# Substitutions in a nanobody against a DUF402 domain-containing protein

The target is a DUF402 domain-containing protein from Paenibacillaceae, or possibly one domain of it: MPKYEIFKQDNWNMILADVKGTKIEVLEISSEWGEDKHVFYSRPEMMHWVHSHYKPEEFVGRDQEYEQIIENFKKI

The starting binder is a nanobody (VHH) of 123 residues: QVQLVESGGALVQPGGSLRLSCAASGFTVEILIMRWYRQAPGKEREWVAGIISGFDYISYEDSVKGRFTISRDDARNTVYLQMNSLKPEDTAVYYCAARGFDPRTSTLSPWYWGQGTQVTVSS

Co-folded model of the target and the binder:
């Protein structure tokens, strides 16, 4: 099944995705707060979460990082 | 109940090789993340290598890249660390750690740790 590296700053700060049929799994790893895993059963469900979860006002000064994350999720 | 057991640590000469094993048992949910750490006397524990199940994602600390290889046997819930071209600086207690994922609650388990296995690289 396809694996996607959505974002990687280092081994302790990254976002990964994997697609198993219609099921999409997203793993967030952060040195600040740990790990969290999300499961979606369609691309629209995932993209709704992506836009609600990653907000541009939280990426002030990191616009390229924000754009990379959004564009990479769109490629799934 | 959850148990991680490391094995394979030994005394070896510089340039030698060792294969460490970490056998996991007692997990009631899918094991998602397995990592190797090491701790030399008087130093902080440091991450060495990791594997994320289902994502086929493998990563290494810079000083071991090209010398160490992490792998997993899914059928046995066992992770391996093949260590080649060993240096005295690799001397440490090596620990494995694992974290599972429960899809019913969408939650990660706590980190579970093994007791460690001693690797000594000395002439």
């Amino acid at each position: 099944m396809p694996k996607y590296e959505i974002f990687k700053q280092d081994n302790w700060n990254m976002i990964l995705a994997d697609v198993k049929g219609t099921k999409i799994e997203v793993l967030e790893i952060s040195s600040e707060w740990g790990e969290d895993k999300h499961v979606f059963y369609s691309r629209p469900e995932m993209m709704h979460w992506v836009h609600s979860h990653y907000k541009p006002e939280e990426f002030v000064g990191r616009d390229q990082e924000y754009e990379q994350i959004i564009e990479n999720f769109k490629k799934i | 109940q959850v148990q991680l057991v490391e094995s394979g640590g030994a005394l070896v000469q510089p340039g030698g090789s060792l294969r460490l094993s970490c056998a996991a048992s007692g997990f009631t949910v899918e094991i998602l993340i397995m990592r190797w750490y090491r701790q030399a006397p008087g130093k902080e524990r440091e991450w060495v290598a990791g594997i994320i199940s289902g994502f086929d994602y493998i990563s290494y600390e810079d000083s071991v890249k090209g010398r160490f290889t992490i792998s997993r046997d899914d059928a046995r819930n066992t992770v391996y660390l093949q260590m080649n071209s060993l240096k005295p600086e690799d001397t440490a207690v090596y620990y494995c750690a694992a974290r599972g994922f429960d899809p019913r609650t969408s939650t990660l388990s706590p980190w579970y740790w093994g007791q460690g296995t001693q690797v000594t690289v000395s002439s």

The site lies mostly on the target's strands, where nonpolar Met14, Leu16, Leu27 and Val39 mix with charged residues such as Lys3, Lys8, Asp18, Glu25, Glu35 and Lys37. Target loops add Asn11, Trp12 and Tyr41. The nanobody's CDR2 covers the area around target Leu16 and Leu27, its CDR1 and CDR3 meet at target Glu35, and its framework residue Trp47 rests against target Asn11 and Trp12.

Residues are numbered sequentially along each chain, without an antibody numbering scheme. Every substitution is in the binder, and each variant is compared with the working design, the best one up to that point. All structures and binding effects are computed estimates that experiments would have to confirm.

## CDR3 and CDR2 along the target's strands

Changing serine 106 to lysine in CDR3 puts the variant far ahead of the starting design in the prediction. The serine only grazes target Lys37, whereas the lysine lies against target Val39. In CDR2, the backbone of binder Gly54 also gains a hydrogen bond to target Lys3. The longer side chain may help by reaching the target surface, though these modest changes do not clearly account for so large a gain. Lys106 enters the working design.

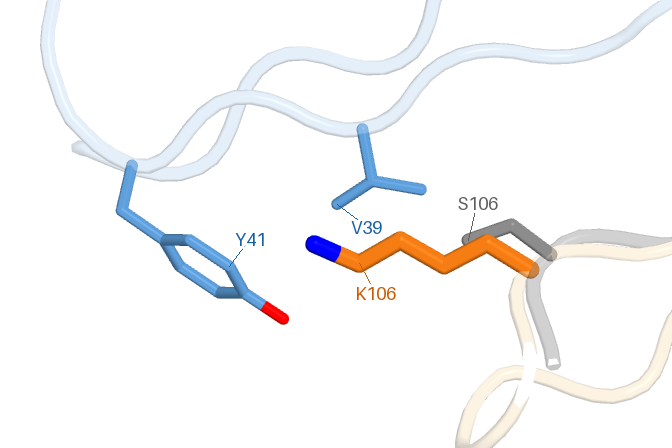
Serine 106 to lysine near target Val39 and Tyr41, with the old side chain in gray, the new one in orange and target residues in blue. Dashes in these pictures mark polar contacts in a single prediction; some don't hold up in repeat predictions, and the text doesn't count them.

With tyrosine 57 changed to lysine in CDR2, predicted affinity is far lower. The tyrosine hydrogen-bonds to target Lys8 and Asn11 and rests on target Met14 and Leu16, while the lysine variant cannot be placed reliably on the target. Lysine probably gives up the ring's broad nonpolar contact and brings a positive charge close to target Lys8. Tyr57 stays.

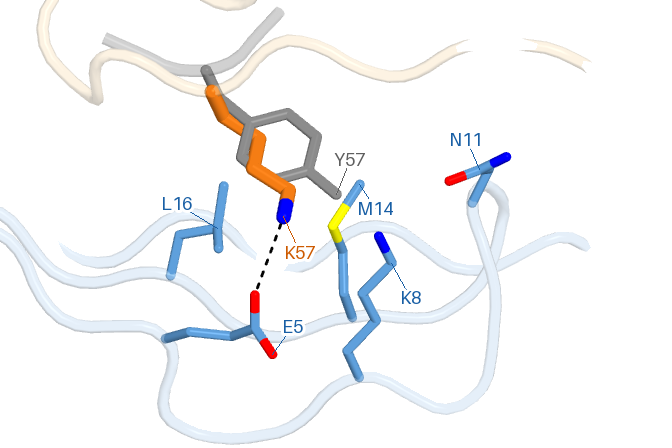
Tyrosine 57 to lysine, with target Glu5, Lys8, Asn11, Met14 and Leu16.

A variant combining aspartate 56 to glutamine in CDR2 with phenylalanine 101 to glutamate in CDR3 scores far below the working design. Beforehand, binder Asp56 sits against target Lys3, and binder Phe101 against target Lys37 and Val39. Afterward, no dependable binding arrangement emerges. Removing a negative charge beside a lysine could contribute, as could putting a carboxylate against a valine, but the effects cannot be separated. Neither substitution is kept.

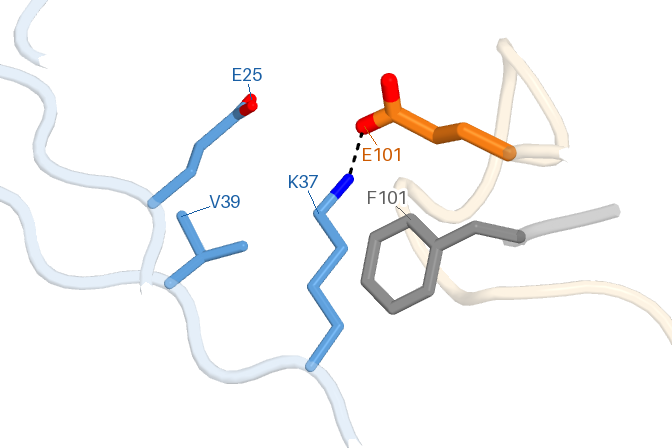
Phenylalanine 101 to glutamate, with target Glu25, Lys37 and Val39.

## CDR3 beside target Glu35 and Asp36

The substitution of leucine 108 to isoleucine underperforms in silico. Both side chains lie against target Glu35 and Asp36, so the contacts alone do not explain the loss. The two are equal in size, and isoleucine's branch next to the backbone may simply fit this surface less well. The working design retains leucine.

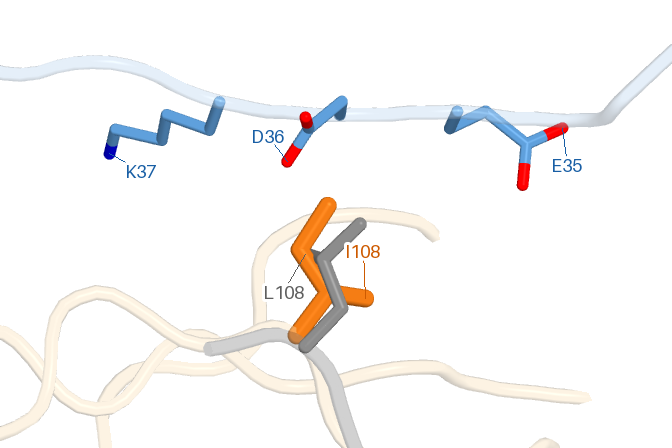
Leucine 108 to isoleucine beside target Glu35, Asp36 and Lys37.

Changing leucine 108 to serine leaves the variant far behind in the prediction. Leucine's contact with target Glu35 and Asp36 gives way to a complex too uncertain to interpret. Even acidic residues offer carbon atoms and backbone for a nonpolar group to cover, and a short, polar serine probably cannot do that job. Leu108 remains.

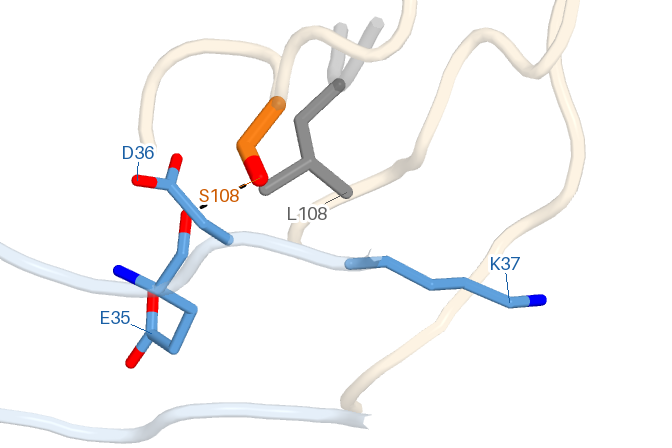
Leucine 108 to serine beside target Glu35, Asp36 and Lys37.

## Loop positions at the periphery

The variant carrying arginine 104 to glutamate in CDR3 scores about level with the working design. Neither residue holds a consistent contact with the target, which may be why even a reversal of charge matters so little. The substitution is not carried forward.

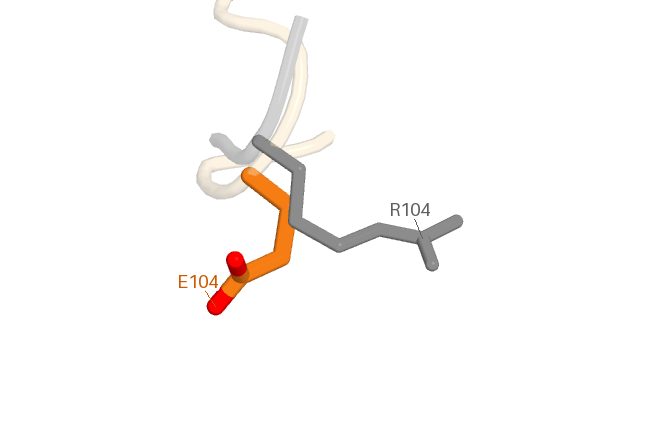
Arginine 104 to glutamate, with no target residue near enough to be drawn.

Together, serine 53 to isoleucine in CDR2 and serine 109 to threonine in CDR3 outperform the working design in silico. Neither position has a lasting contact with the target before or after, so contacts do not explain the gain. Both new residues branch next to the backbone and might steady their loops, but neither can be credited individually. Both join the working design.

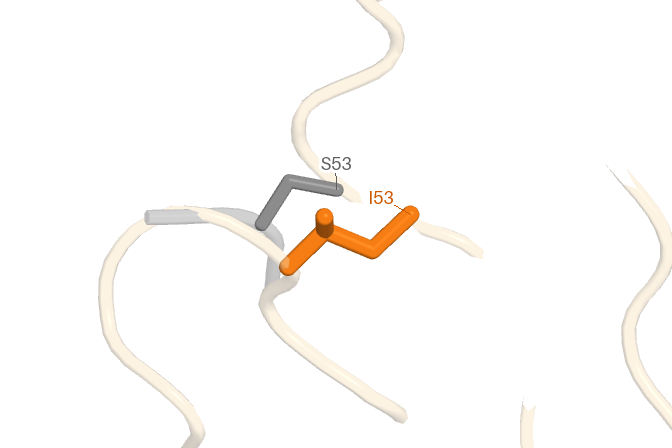
Serine 53 to isoleucine, with no target residue within drawing range.

## CDR2 over target Leu16 and Leu27

Pairing phenylalanine 55 to threonine in CDR2 with tryptophan 111 to phenylalanine in CDR3 gives far lower predicted affinity. In the working design, binder Phe55 spreads across target Leu16, Ala17, Asp18, Glu25 and Leu27, and binder Trp111 leans on target Glu35. The variant has no well-defined position on the target. Both substitutions shrink a contacting side chain, so either could be responsible, and neither is adopted.

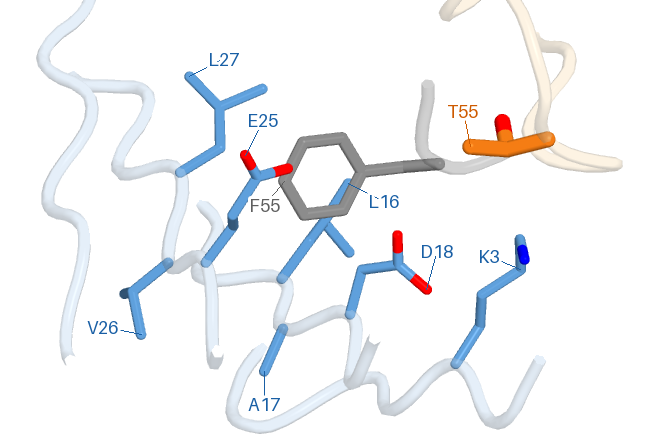
Phenylalanine 55 to threonine, overlaid on the working design's pose, with target residues including Leu16, Ala17, Asp18, Glu25 and Leu27.

The combination of phenylalanine 55 to glutamine and tryptophan 111 to tyrosine comes out far behind in the prediction. The same contacts are at stake, and again no trustworthy complex results. Glutamine is longer than threonine but is polar and flexible, probably a poor match for the target's leucines. Its effect cannot be told apart from that of Tyr111, and both are dropped.

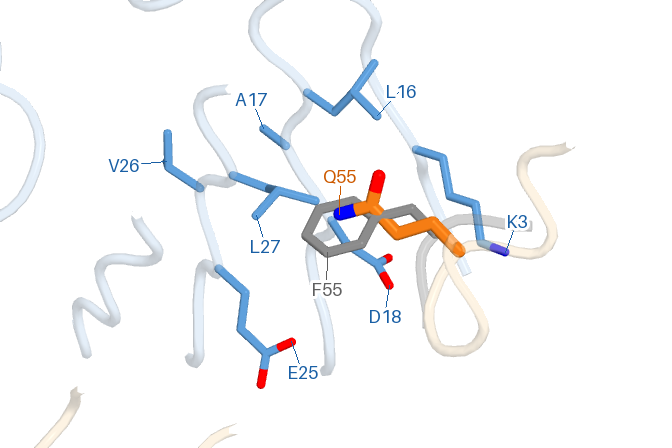
Phenylalanine 55 to glutamine, with target residues including Leu16, Asp18, Glu25 and Leu27.

On its own, phenylalanine 55 to leucine scores far below the working design. The ring's broad contact around target Leu16 and Leu27 is replaced by an uncertain placement of the whole binder. Because binder Trp111 is unchanged, this variant isolates position 55. Nonpolar character alone appears insufficient there, and the size or flat face of the ring probably matters. Phe55 is retained.

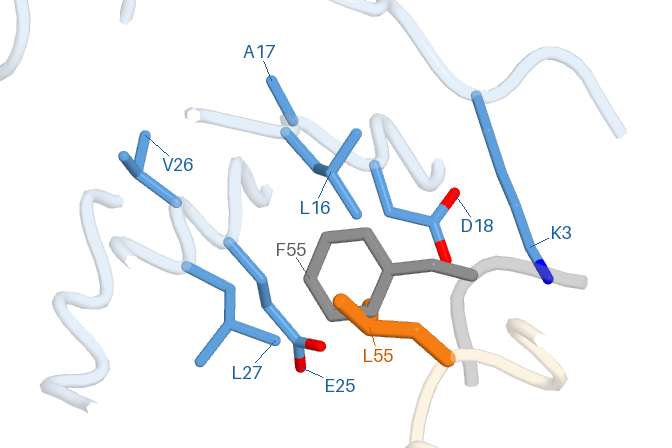
Phenylalanine 55 to leucine, with target residues including Leu16, Ala17, Asp18 and Leu27.

## CDR3 and CDR1 from target Glu35 to Tyr41

Returning lysine 106 to serine leaves predicted affinity about the same. In the current working design the lysine only brushes target Lys37, Val39 and Tyr41, and the serine makes no persistent contact. This contrasts with the large gain when lysine first enters. Its value may depend on the rest of the binder, which now includes Ile53 and Thr109, but the contacts do not settle the matter. The working design keeps Lys106.

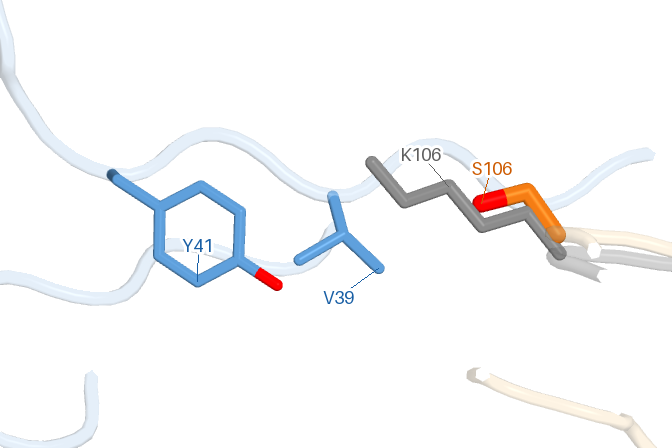
Lysine 106 to serine near target Val39 and Tyr41.

In CDR1, arginine 35 to asparagine underperforms in silico by a wide margin. The binder's arginine forms a salt bridge with target Glu35 and lies against target Trp12, whereas the variant yields no reliable complex. Asparagine is neutral and much shorter, so it cannot supply the charge pair and probably falls short of the tryptophan. Arg35 stays in the binder.

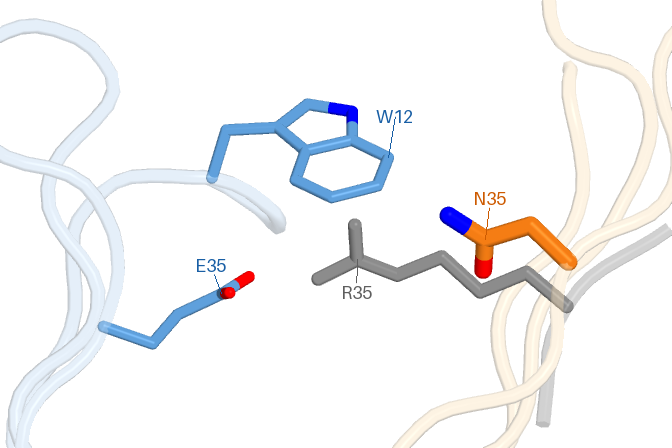
Binder arginine 35 to asparagine, with target Trp12 and Glu35.

Changing phenylalanine 101 to tyrosine produces a near tie in the prediction. Both rings rest on target Lys37 and Val39, suggesting that the aromatic surface supplies the contact and the added hydroxyl is merely tolerated. The working design continues with Phe101.

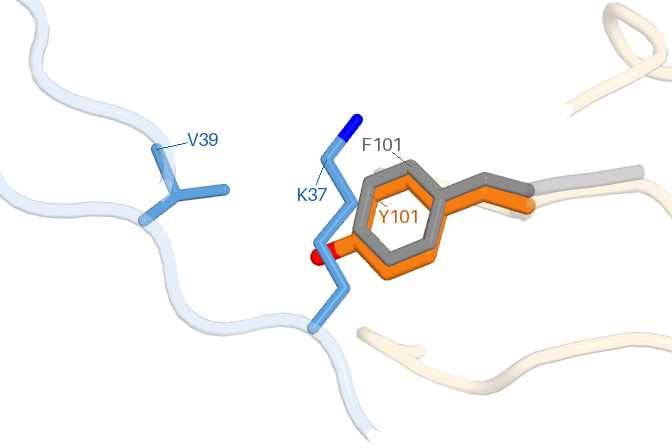
Phenylalanine 101 to tyrosine against target Lys37 and Val39.

## Nonpolar side chains of CDR2 and CDR3

Predicted affinity is far lower for the substitution of phenylalanine 55 to valine. Whereas the ring spans the target surface around Leu16, Asp18 and Leu27, the valine variant finds no convincing placement. A small branched side chain probably covers too little of this patch, consistent with the losses in the leucine, threonine and glutamine variants. Phe55 remains.

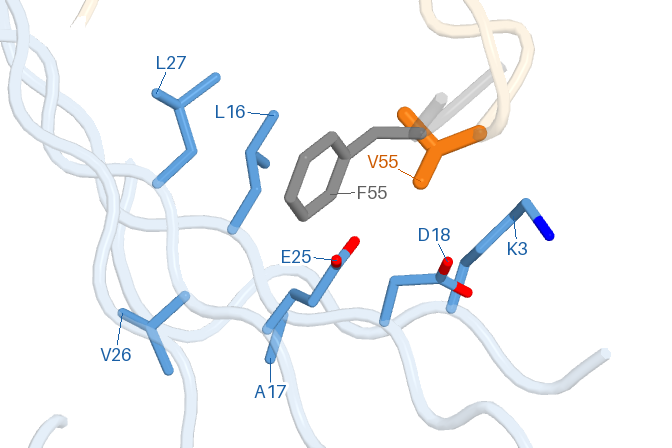
Phenylalanine 55 to valine, overlaid on the working design's pose, with target residues including Leu16, Asp18, Glu25 and Leu27.

A variant with isoleucine 58 to threonine in CDR2 and leucine 108 to valine in CDR3 scores below the working design. Position 58 has no regular target contact with either residue. At position 108, leucine's close fit against target Glu35 and Asp36 becomes a glancing contact with those residues and target Lys37. Valine's shorter reach is a plausible cause, in keeping with a preference for leucine's shape, although Thr58 may also contribute. Neither is kept.

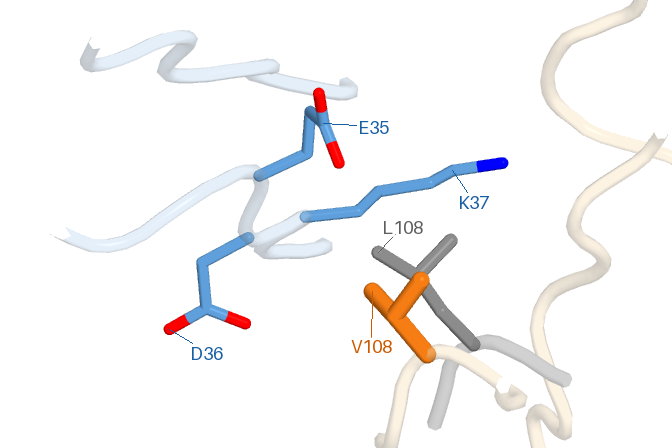
Leucine 108 to valine beside target Glu35, Asp36 and Lys37.

## CDR2 between target Asp18 and Ile29

The change of glycine 54 to glutamine comes out ahead in the prediction. Glycine only skims target Lys3 and Asp18, while glutamine hydrogen-bonds to target Asp18, Glu25 and Lys37. Its amide can both donate and accept hydrogen bonds, which suits this cluster of opposite charges. In exchange, binder Phe55 loses its contact with target Glu25, and binder Asp56 loses its packing and salt bridge with target Lys3. The new bonds appear to outweigh those losses, and Gln54 joins the working design.

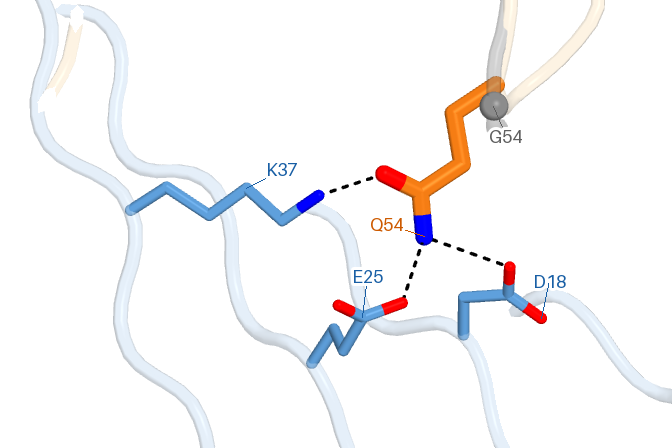
Glycine 54 to glutamine, with target Asp18, Glu25 and Lys37.

The change of isoleucine 52 to tryptophan falls far behind in the prediction. Isoleucine nestles against target Leu27 and Ile29, and with tryptophan the binder's position becomes uncertain. The bulky indole probably lacks room at this nonpolar contact. Ile52 is retained.

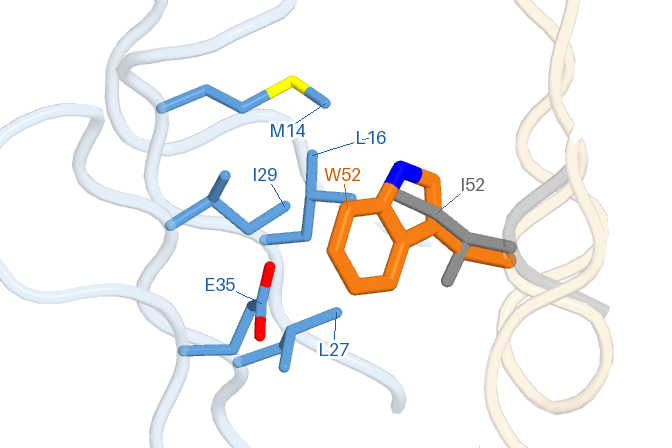
Isoleucine 52 to tryptophan, with target Met14, Leu16, Leu27, Ile29 and Glu35.

## The interface as a whole

The best design overall carries serine 53 to isoleucine, glycine 54 to glutamine, serine 106 to lysine and serine 109 to threonine. It comes out far ahead of the starting design in the prediction, and its interface is modelled with confidence.

Its sequence is: QVQLVESGGALVQPGGSLRLSCAASGFTVEILIMRWYRQAPGKEREWVAGIIIQFDYISYEDSVKGRFTISRDDARNTVYLQMNSLKPEDTAVYYCAARGFDPRTKTLTPWYWGQGTQVTVSS

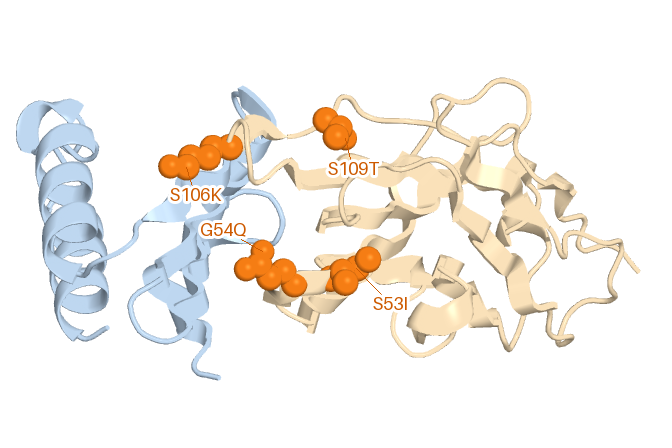
The whole final complex, with the target in pale blue, the binder in pale orange and the side chains that differ from the start as orange spheres.

Against this target, the predictions favor a CDR2 that combines closely fitted nonpolar groups with hydrogen bonding. That means a compact isoleucine at 52 against target Leu27 and Ile29, a phenylalanine ring at 55 over target Leu16 and Leu27, and a tyrosine at 57 that covers target Met14 and Leu16 while bonding to target Lys8. Glutamine at 54 adds polar links to target Asp18, Glu25 and Lys37.

Around target Glu35, the predictions favor a long, positive arginine at binder position 35 and leucine's particular shape at 108. At binder position 101, either phenylalanine or tyrosine serves against target Lys37 and Val39. Binder Ile33, Trp47, Ser59 and Arg99 also contact the target, the last through a salt bridge to target Glu35, but no variant tests them. Binder Ile53 and Thr109 are supported only as a pair, and the benefit of Lys106 appears to depend on context.

The changes to avoid, according to the predictions, are smaller nonaromatic residues at binder position 55, lysine at 57, a short neutral residue at 35, tryptophan's bulk at 52, and a shorter or differently branched side chain at 108.